# Exploring an antibody interface with a cyclophilin-like protein

The target is a cyclophilin-like domain-containing protein from Sutterellaceae, possibly just one domain of it.

Target sequence: MTDFIRFTAGGRTFKVELADTPAARAFRKVLPAKLPMLELNGNEKYFHFRDRTFPAAPAVHAKAGDVMLYQDDYVVIFYMTPENSPYTYTRIGRVTDTKDLIRALGSGNVDVSWE

The binder is an antibody Fv with this starting sequence: VH: QVQLPESGPRLVKPSETLSLTCSVSGESISSIYAAWTWIRQHPGKGLEWIGNIYYNGITNYSPSLKTRLTISIDTSKNQFYLRLNSATAADTAVYYCARGEVGGGSEDGGGITLDVWGQGTTVTVSS VL: DIVMTQSPLSLPVTPGEPASISCRSSQSVVDNNGFIFLDWYLQKPGQSPQLLIYLASMRASGVPDRFSGSGSGTYFTLKISRVEAEDVGVYYCMQSQHFPPTFGQGTKVEIK

Predicted structure:
């Protein structure tokens, strides 16, 4: 019953185990997508959906490897745990094997293909 | 959904301080993804970026205005502010506040897309 | 400051025909990872500017697919495949790769 999606960045593909949340189900429905994801804070790559929203839920703190929803319209890959962050997110999923994740995402902005 | 009405005096005398308020609704001004921005448009002319402020109070100012410019933020009121000291007739313009969405540009204050704009307020500096 | 030069400055159009606006920057507006911080804004008569295109080619919310952006380095183009009457106004390019962000001088699009 475990449901998965994937993303490819830097020539590497990562498997994401979907959370059992309405956000995760809604995000899957917009795939496949190629998203220009922007670097922030040395711990995340994000994409802001300006034309749609996703169901937000009770929010939790992010950890490295998480794929999260901020508010109702930002999809975020965390590649480092944000230390002492007051911000909380809705779960979308988690990268199952984070080996090479930081290197594949690279420094700065990155195009990420989701399927 | 996000709205950015500008308010403040429409007529300012030379040498006085031009002061404007941008009231943010539909989003918390404390968003880490936003740089709250001021832009102006002189009569019959194009757009000029003035400066911005982040939720934590960090500011970036246009070099041409930096010595007279203060941008401040009040997160409890969900507002940010423009003060331009020593106003002259050259400061007559329509002033806009805007939401800048940050991205990883190569310089401080870069990588900004102005994705929501206020309706603008005309300020006239005249004796 | 980076100078953004638009051409033409005035563009009379006939509805149904294509239109094209160019924007040239005095330096590259591409970051180290190939991201292009070049945006297009439309200011319709009597309105504030609105975002049309960001990252050179991404359409903003609600922007029809007749608008497309392209280019890289120092030369960028906004195209309207079939102009409609509602497309009149002043089009501005803006770069934000280099501080401070700077706008082109604008291209006024109007019906012949």

The site spans target strands carrying P36, L38, L40, E44, Y46, Y70 and Y74, and loops carrying R50, Y87 and N109. Binder residues are marked VH or VL, and numbering is sequential along each chain. All structures and outcomes here come from computation, not from measurements of binding.

## Round 1: VH V102R

VH V102, in CDR-H3, hydrogen-bonds through its backbone to target Y46. Would arginine be a gain or a loss for binding?

Result: A predicted gain, and this design becomes the current lead. Arginine keeps the bond and rests against target L40. VH I32 shifts from target L40 to Y70, and VH Y55 meets target Y87. A long, positive side chain may suit a surface near target E39 and E44, although no salt bridge appears.

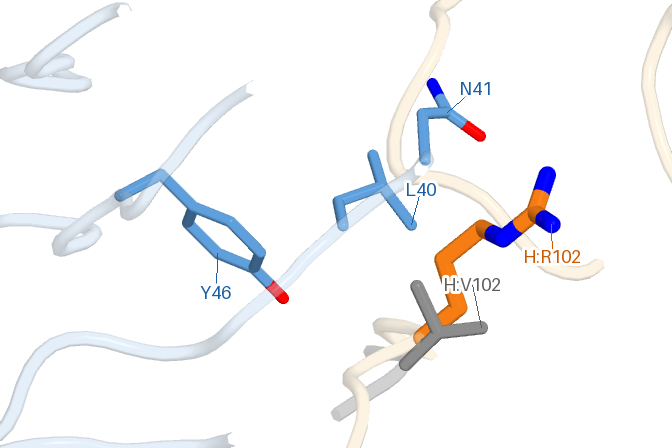
VH V102R with target L40, N41 and Y46, showing the old side chain in gray, the new in orange and target residues in blue. In every panel, a dashed line is a polar contact in that particular model; the text follows the consensus of the predictions, so the two can differ.

## Round 2: VL Y54Q

Framework residue VL Y54 lies against target R50. True or false: glutamine here strengthens binding?

Result: False; predicted binding gets weaker, so tyrosine stays. Glutamine hydrogen-bonds to target R50, but that probably cannot replace a broad ring supporting the arginine.

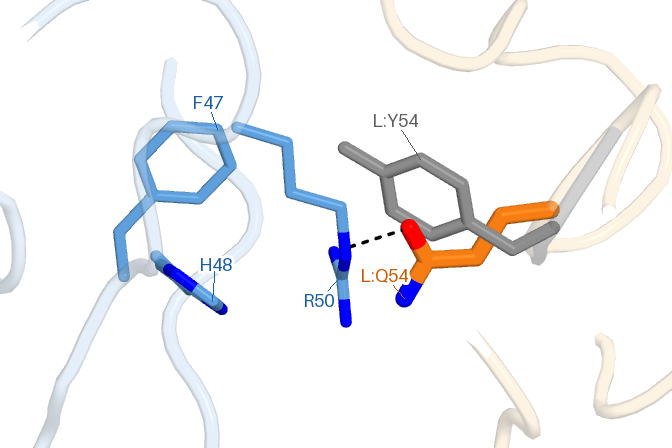
VL Y54Q with target F47, H48 and R50.

## Round 3: VH R102W

VH R102 touches target L40 and makes a backbone hydrogen bond to target Y46. What happens to binding with tryptophan here?

Result: Binding is predicted to deteriorate sharply, and arginine stays. Those contacts survive, but VH G104 loses its bonds to target E39 and N109, and VH Y33 its packing against target E44. The bulky ring may displace the loop.

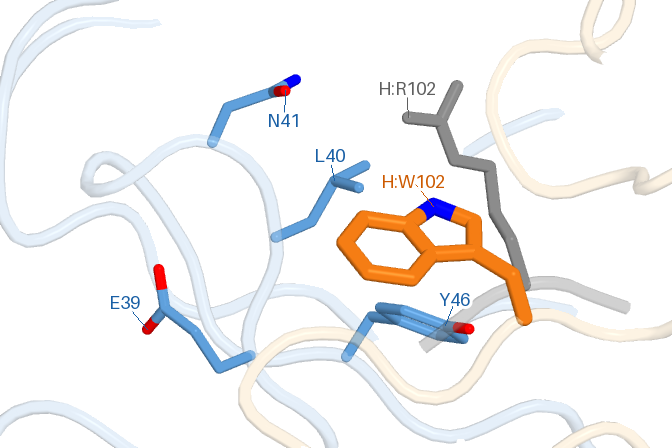
VH R102W with target E39, L40, N41 and Y46.

## Round 4: VL F37A

VL F37, in CDR-L1, only grazes target N109. Would alanine be a gain or a loss?

Result: A predicted loss, so phenylalanine remains. Alanine makes no lasting contact with the target. The ring may matter mainly as a support for neighboring binder loops.

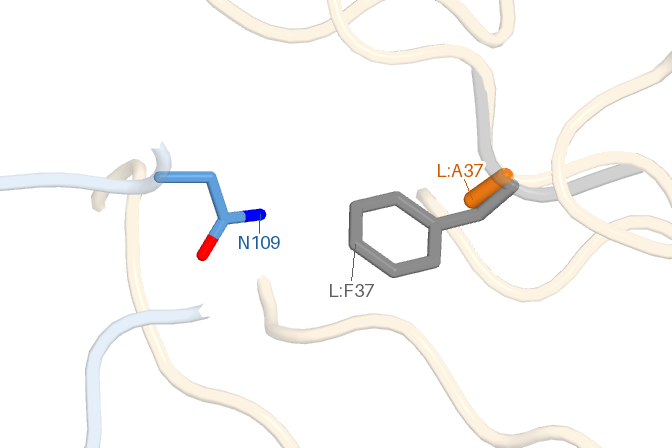
VL F37A with target N109.

## Round 5: VH D115E

VH D115, in CDR-H3, sits against target R50 and forms a salt bridge with it. True or false: glutamate strengthens binding?

Result: False; computed binding is essentially unchanged, and aspartate stays. Glutamate keeps these contacts and hydrogen-bonds to target H48, while VL Y54 gains a bond to target R50. Either acid seems able to supply the charge.

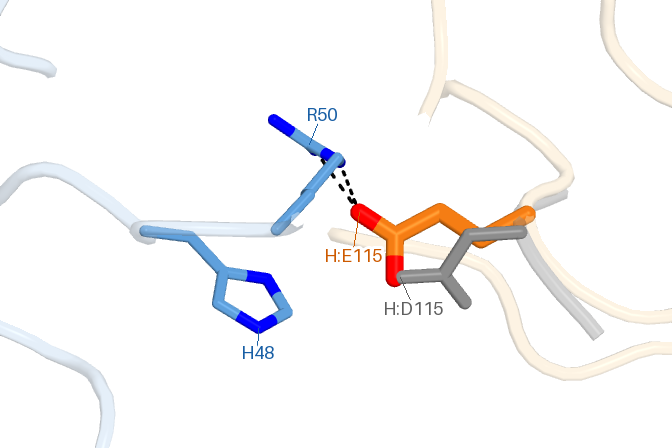
VH D115E with target H48 and R50.

## Round 6: VH E101N

VH E101, in CDR-H3, packs against target Y46 and H48, hydrogen-bonds to target H48 and Y74, and forms a salt bridge with target R50. What happens when it becomes asparagine?

Result: Binding is predicted to improve, and the substitution joins the current lead. Asparagine merely brushes target L38, Y46 and R50. Other contacts also go, including the bond from VH R99 to target Y74, but VH Y33 now reaches target V76 and VL F37 meets target L38. Burying glutamate's charge may cost more than its bonds repay.

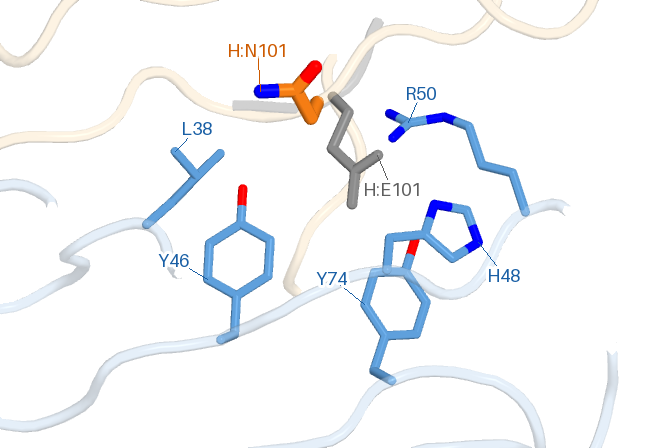
VH E101N with target L38, Y46, H48, R50 and Y74.

## Round 7: VH S31W

VH S31, in CDR-H1, hydrogen-bonds to target Q71. Would tryptophan be a gain or a loss?

Result: A large predicted loss, so serine stays. The variant cannot be placed reliably on the target. A rigid, bulky ring may not fit this polar spot.

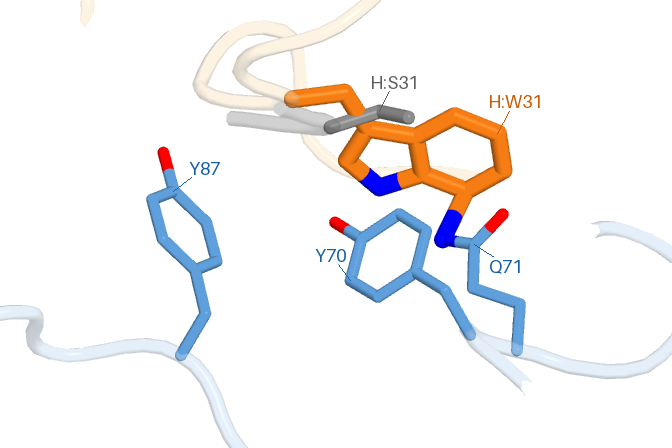
VH S31W with target Y70, Q71 and Y87.

## Round 8: VL M58L

VL M58, in CDR-L2, rests on target P36 and F47. True or false: leucine strengthens binding?

Result: False; modelled binding is about the same, and methionine remains. Leucine only skims target P36, suggesting that methionine's fuller contact contributes little.

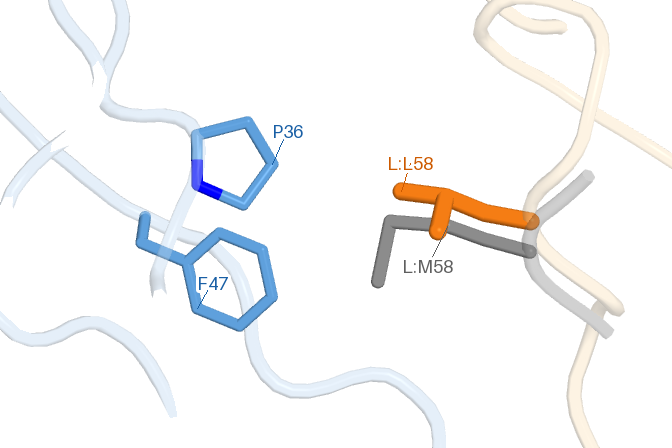
VL M58L with target P36 and F47.

## Round 9: VH S31R

What happens to binding when arginine replaces VH S31, the hydrogen-bond partner of target Q71?

Result: Binding is expected to stay level, so serine is kept. Arginine hydrogen-bonds to target H48, Q71 and Y74, leans on that tyrosine and forms a salt bridge with target D73, while VH S30 loses its backbone bond to target Y87. That loss and the cost of immobilizing a flexible side chain may cancel the additions.

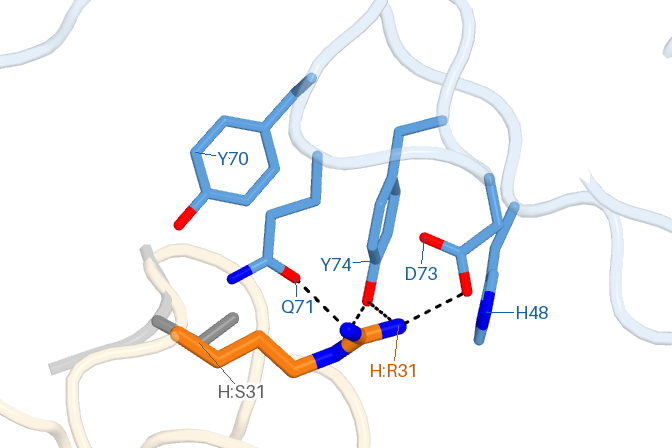
VH S31R with target H48, Y70, Q71, D73 and Y74.

## Round 10: VH D115L

VH D115 packs against target R50 and pairs with its charge. Would leucine be a gain or a loss?

Result: A large computed loss, and aspartate stays. Leucine still touches target R50 but cannot form the salt bridge. VL F37 and VL M58 lose contact with target L38 and P36 respectively, though VH R99 regains its bond to target Y74. Since glutamate is tolerated, negative charge is probably what matters.

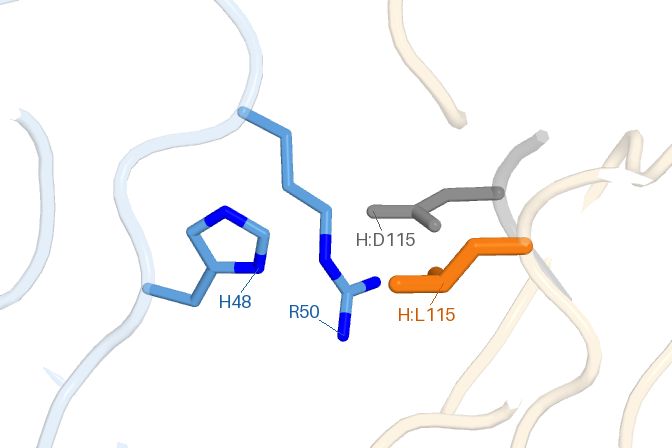
VH D115L with target H48 and R50.

## Round 11: VH E27D

VH E27, in CDR-H1, hardly reaches target Q71. True or false: aspartate strengthens binding?

Result: False; predicted binding is essentially unchanged, so glutamate remains. Aspartate's contact is similarly faint. Hydrogen bonds from VH S31 to target Q71 and from VL N33 to the backbone of target S107 disappear, apparently at little cost.

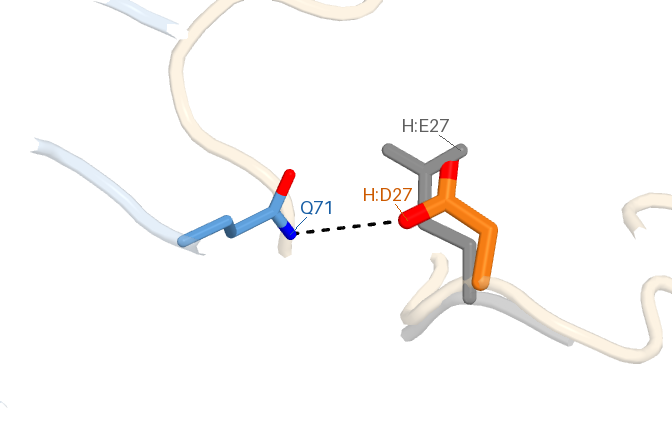
VH E27D with target Q71.

## Round 12: VH G105H

VH G105, in CDR-H3, has no persistent contact with the target. What happens when it becomes histidine?

Result: Modelled binding deteriorates greatly, and glycine stays. Histidine finds no stable partner on the target either, so contacts do not explain the drop. The loop may need glycine's small size or backbone freedom.

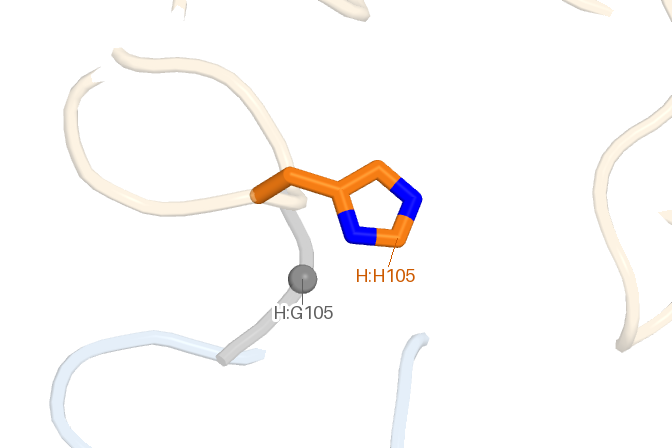
VH G105H, with the old binder laid onto the new pose and no target residue close enough to draw.

## Round 13: VH I32Y

VH I32, in CDR-H1, nestles against target Y70 and Y87, with a backbone hydrogen bond to the former. Would tyrosine be a gain or a loss?

Result: A predicted gain, carried into the current lead. Tyrosine keeps these contacts, reaches target L40 and hydrogen-bonds to target N41, while VL N33 loses its bond to target S107. The ring likely fills this nonpolar patch better while offering a hydroxyl at its polar edge.

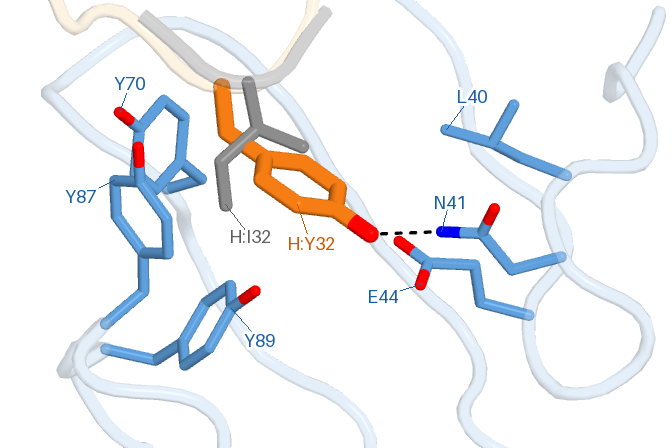
VH I32Y with target L40, N41, E44, Y70, Y87 and Y89.

## Round 14: VL Y54G

VL Y54 presses against target R50. True or false: glycine here strengthens binding?

Result: False; predicted binding gets far weaker, so tyrosine remains. No dependable bound arrangement emerges. Together with the glutamine result, this suggests that the ring provides important support.

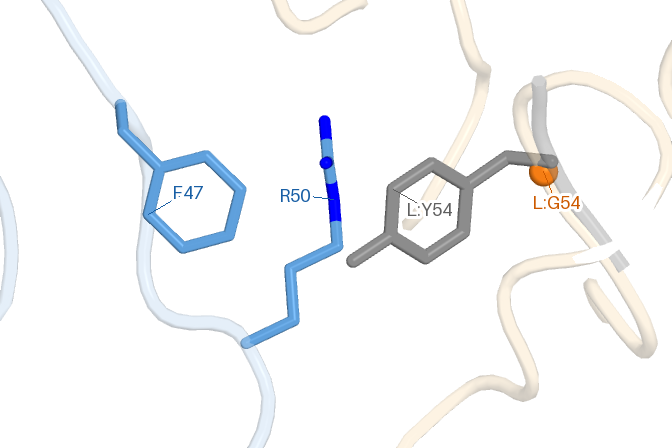
VL Y54G laid onto the earlier design's pose, with target F47 and R50.

## Round 15: VH R102V

VH R102 still contacts target L40 and bonds through its backbone to target Y46. What happens if the original valine returns?

Result: Binding is predicted to fall steeply, and arginine stays. Valine makes the same contacts here, so they do not explain the difference. Longer-range attraction from arginine's charge remains a possibility.

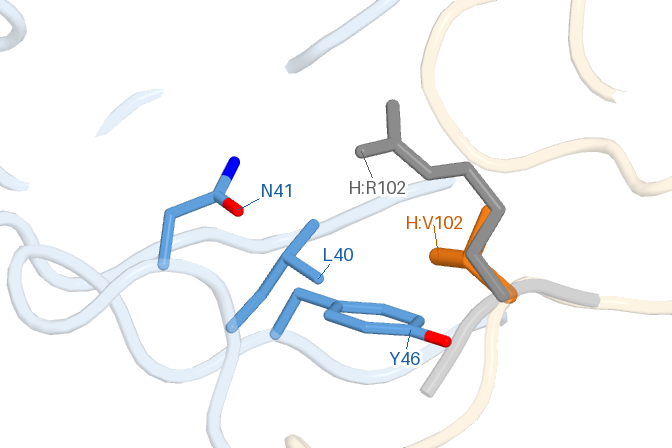
VH R102V with target L40, N41 and Y46.

## Round 16: VH N101R

VH N101 lightly touches target L38, Y46 and R50. Would arginine be a gain or a loss?

Result: A large predicted loss, so asparagine is kept. The modelled complex is too uncertain to assign contacts. Arginine may crowd the site and repel target R50.

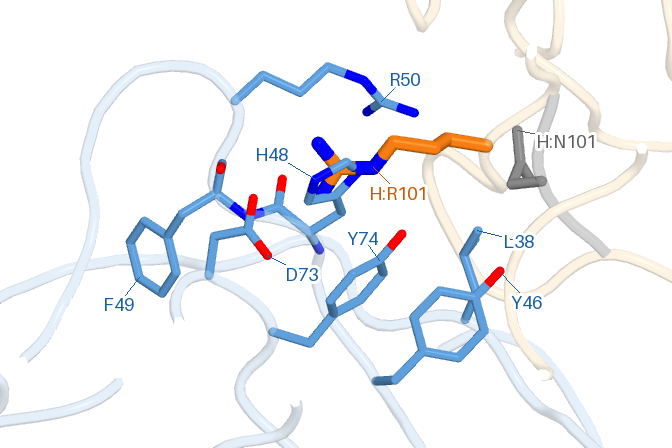
VH N101R laid onto the earlier design's pose, with target L38, Y46, H48, F49, R50, D73 and Y74.

## Round 17: VH Y32W

VH Y32 packs against target L40, Y70 and Y87, and hydrogen-bonds to target N41 and, through its backbone, target Y70. True or false: tryptophan strengthens binding?

Result: False; computed binding gets much weaker, and tyrosine stays. The variant has no convincing placement on the target. Tryptophan may be too wide for the patch, and it lacks tyrosine's hydroxyl.

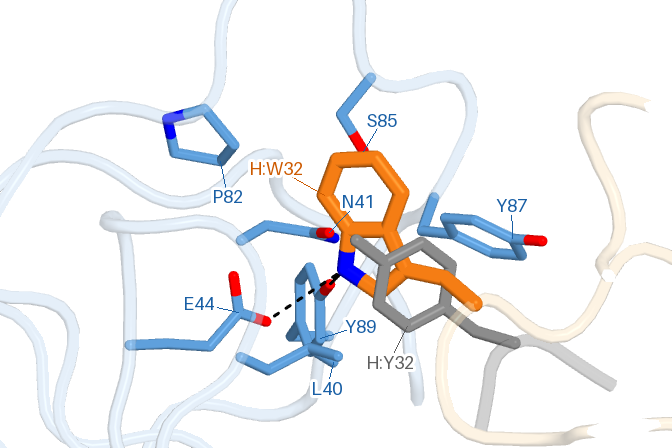
VH Y32W with target L40, N41, E44, P82, S85, Y87 and Y89.

## The final design

The best design carries VH I32Y, VH E101N and VH V102R. It is predicted to bind far better than the starting antibody, with a confidently modelled interface.

Final sequence: VH: QVQLPESGPRLVKPSETLSLTCSVSGESISSYYAAWTWIRQHPGKGLEWIGNIYYNGITNYSPSLKTRLTISIDTSKNQFYLRLNSATAADTAVYYCARGNRGGGSEDGGGITLDVWGQGTTVTVSS VL: DIVMTQSPLSLPVTPGEPASISCRSSQSVVDNNGFIFLDWYLQKPGQSPQLLIYLASMRASGVPDRFSGSGSGTYFTLKISRVEAEDVGVYYCMQSQHFPPTFGQGTKVEIK

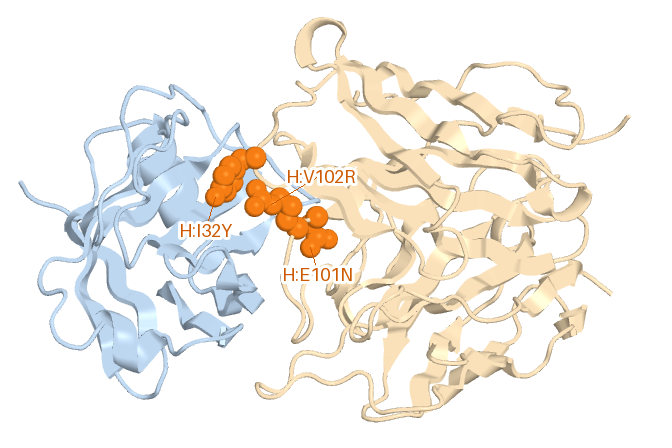
The whole final complex, with the target in pale blue, the binder in pale orange and side chains that differ from the start as orange spheres.

## What does this target want from a binder?

The predictions favor tyrosine at VH 32, covering target L40, Y70 and Y87 and bonding to target N41. Around target R50, they favor an acid at VH 115 and a tyrosine ring at VL 54. In CDR-H3 they also prefer compact, neutral asparagine at VH 101 and arginine at VH 102. The aromatic residues VH Y33 and VL F35 make broad contacts around target Y46 and L38 respectively, though neither is tested by substitution.

The models argue against tryptophan at VH 31, 32 or 102, arginine at VH 101, and losing the charge at VH 115. They also favor keeping VH G105 and VL F37, despite little direct contact with the target. Conservative changes at VH 27 and VL 58 make little predicted difference, and extra polar contacts, as with VH S31R, need not improve predicted binding.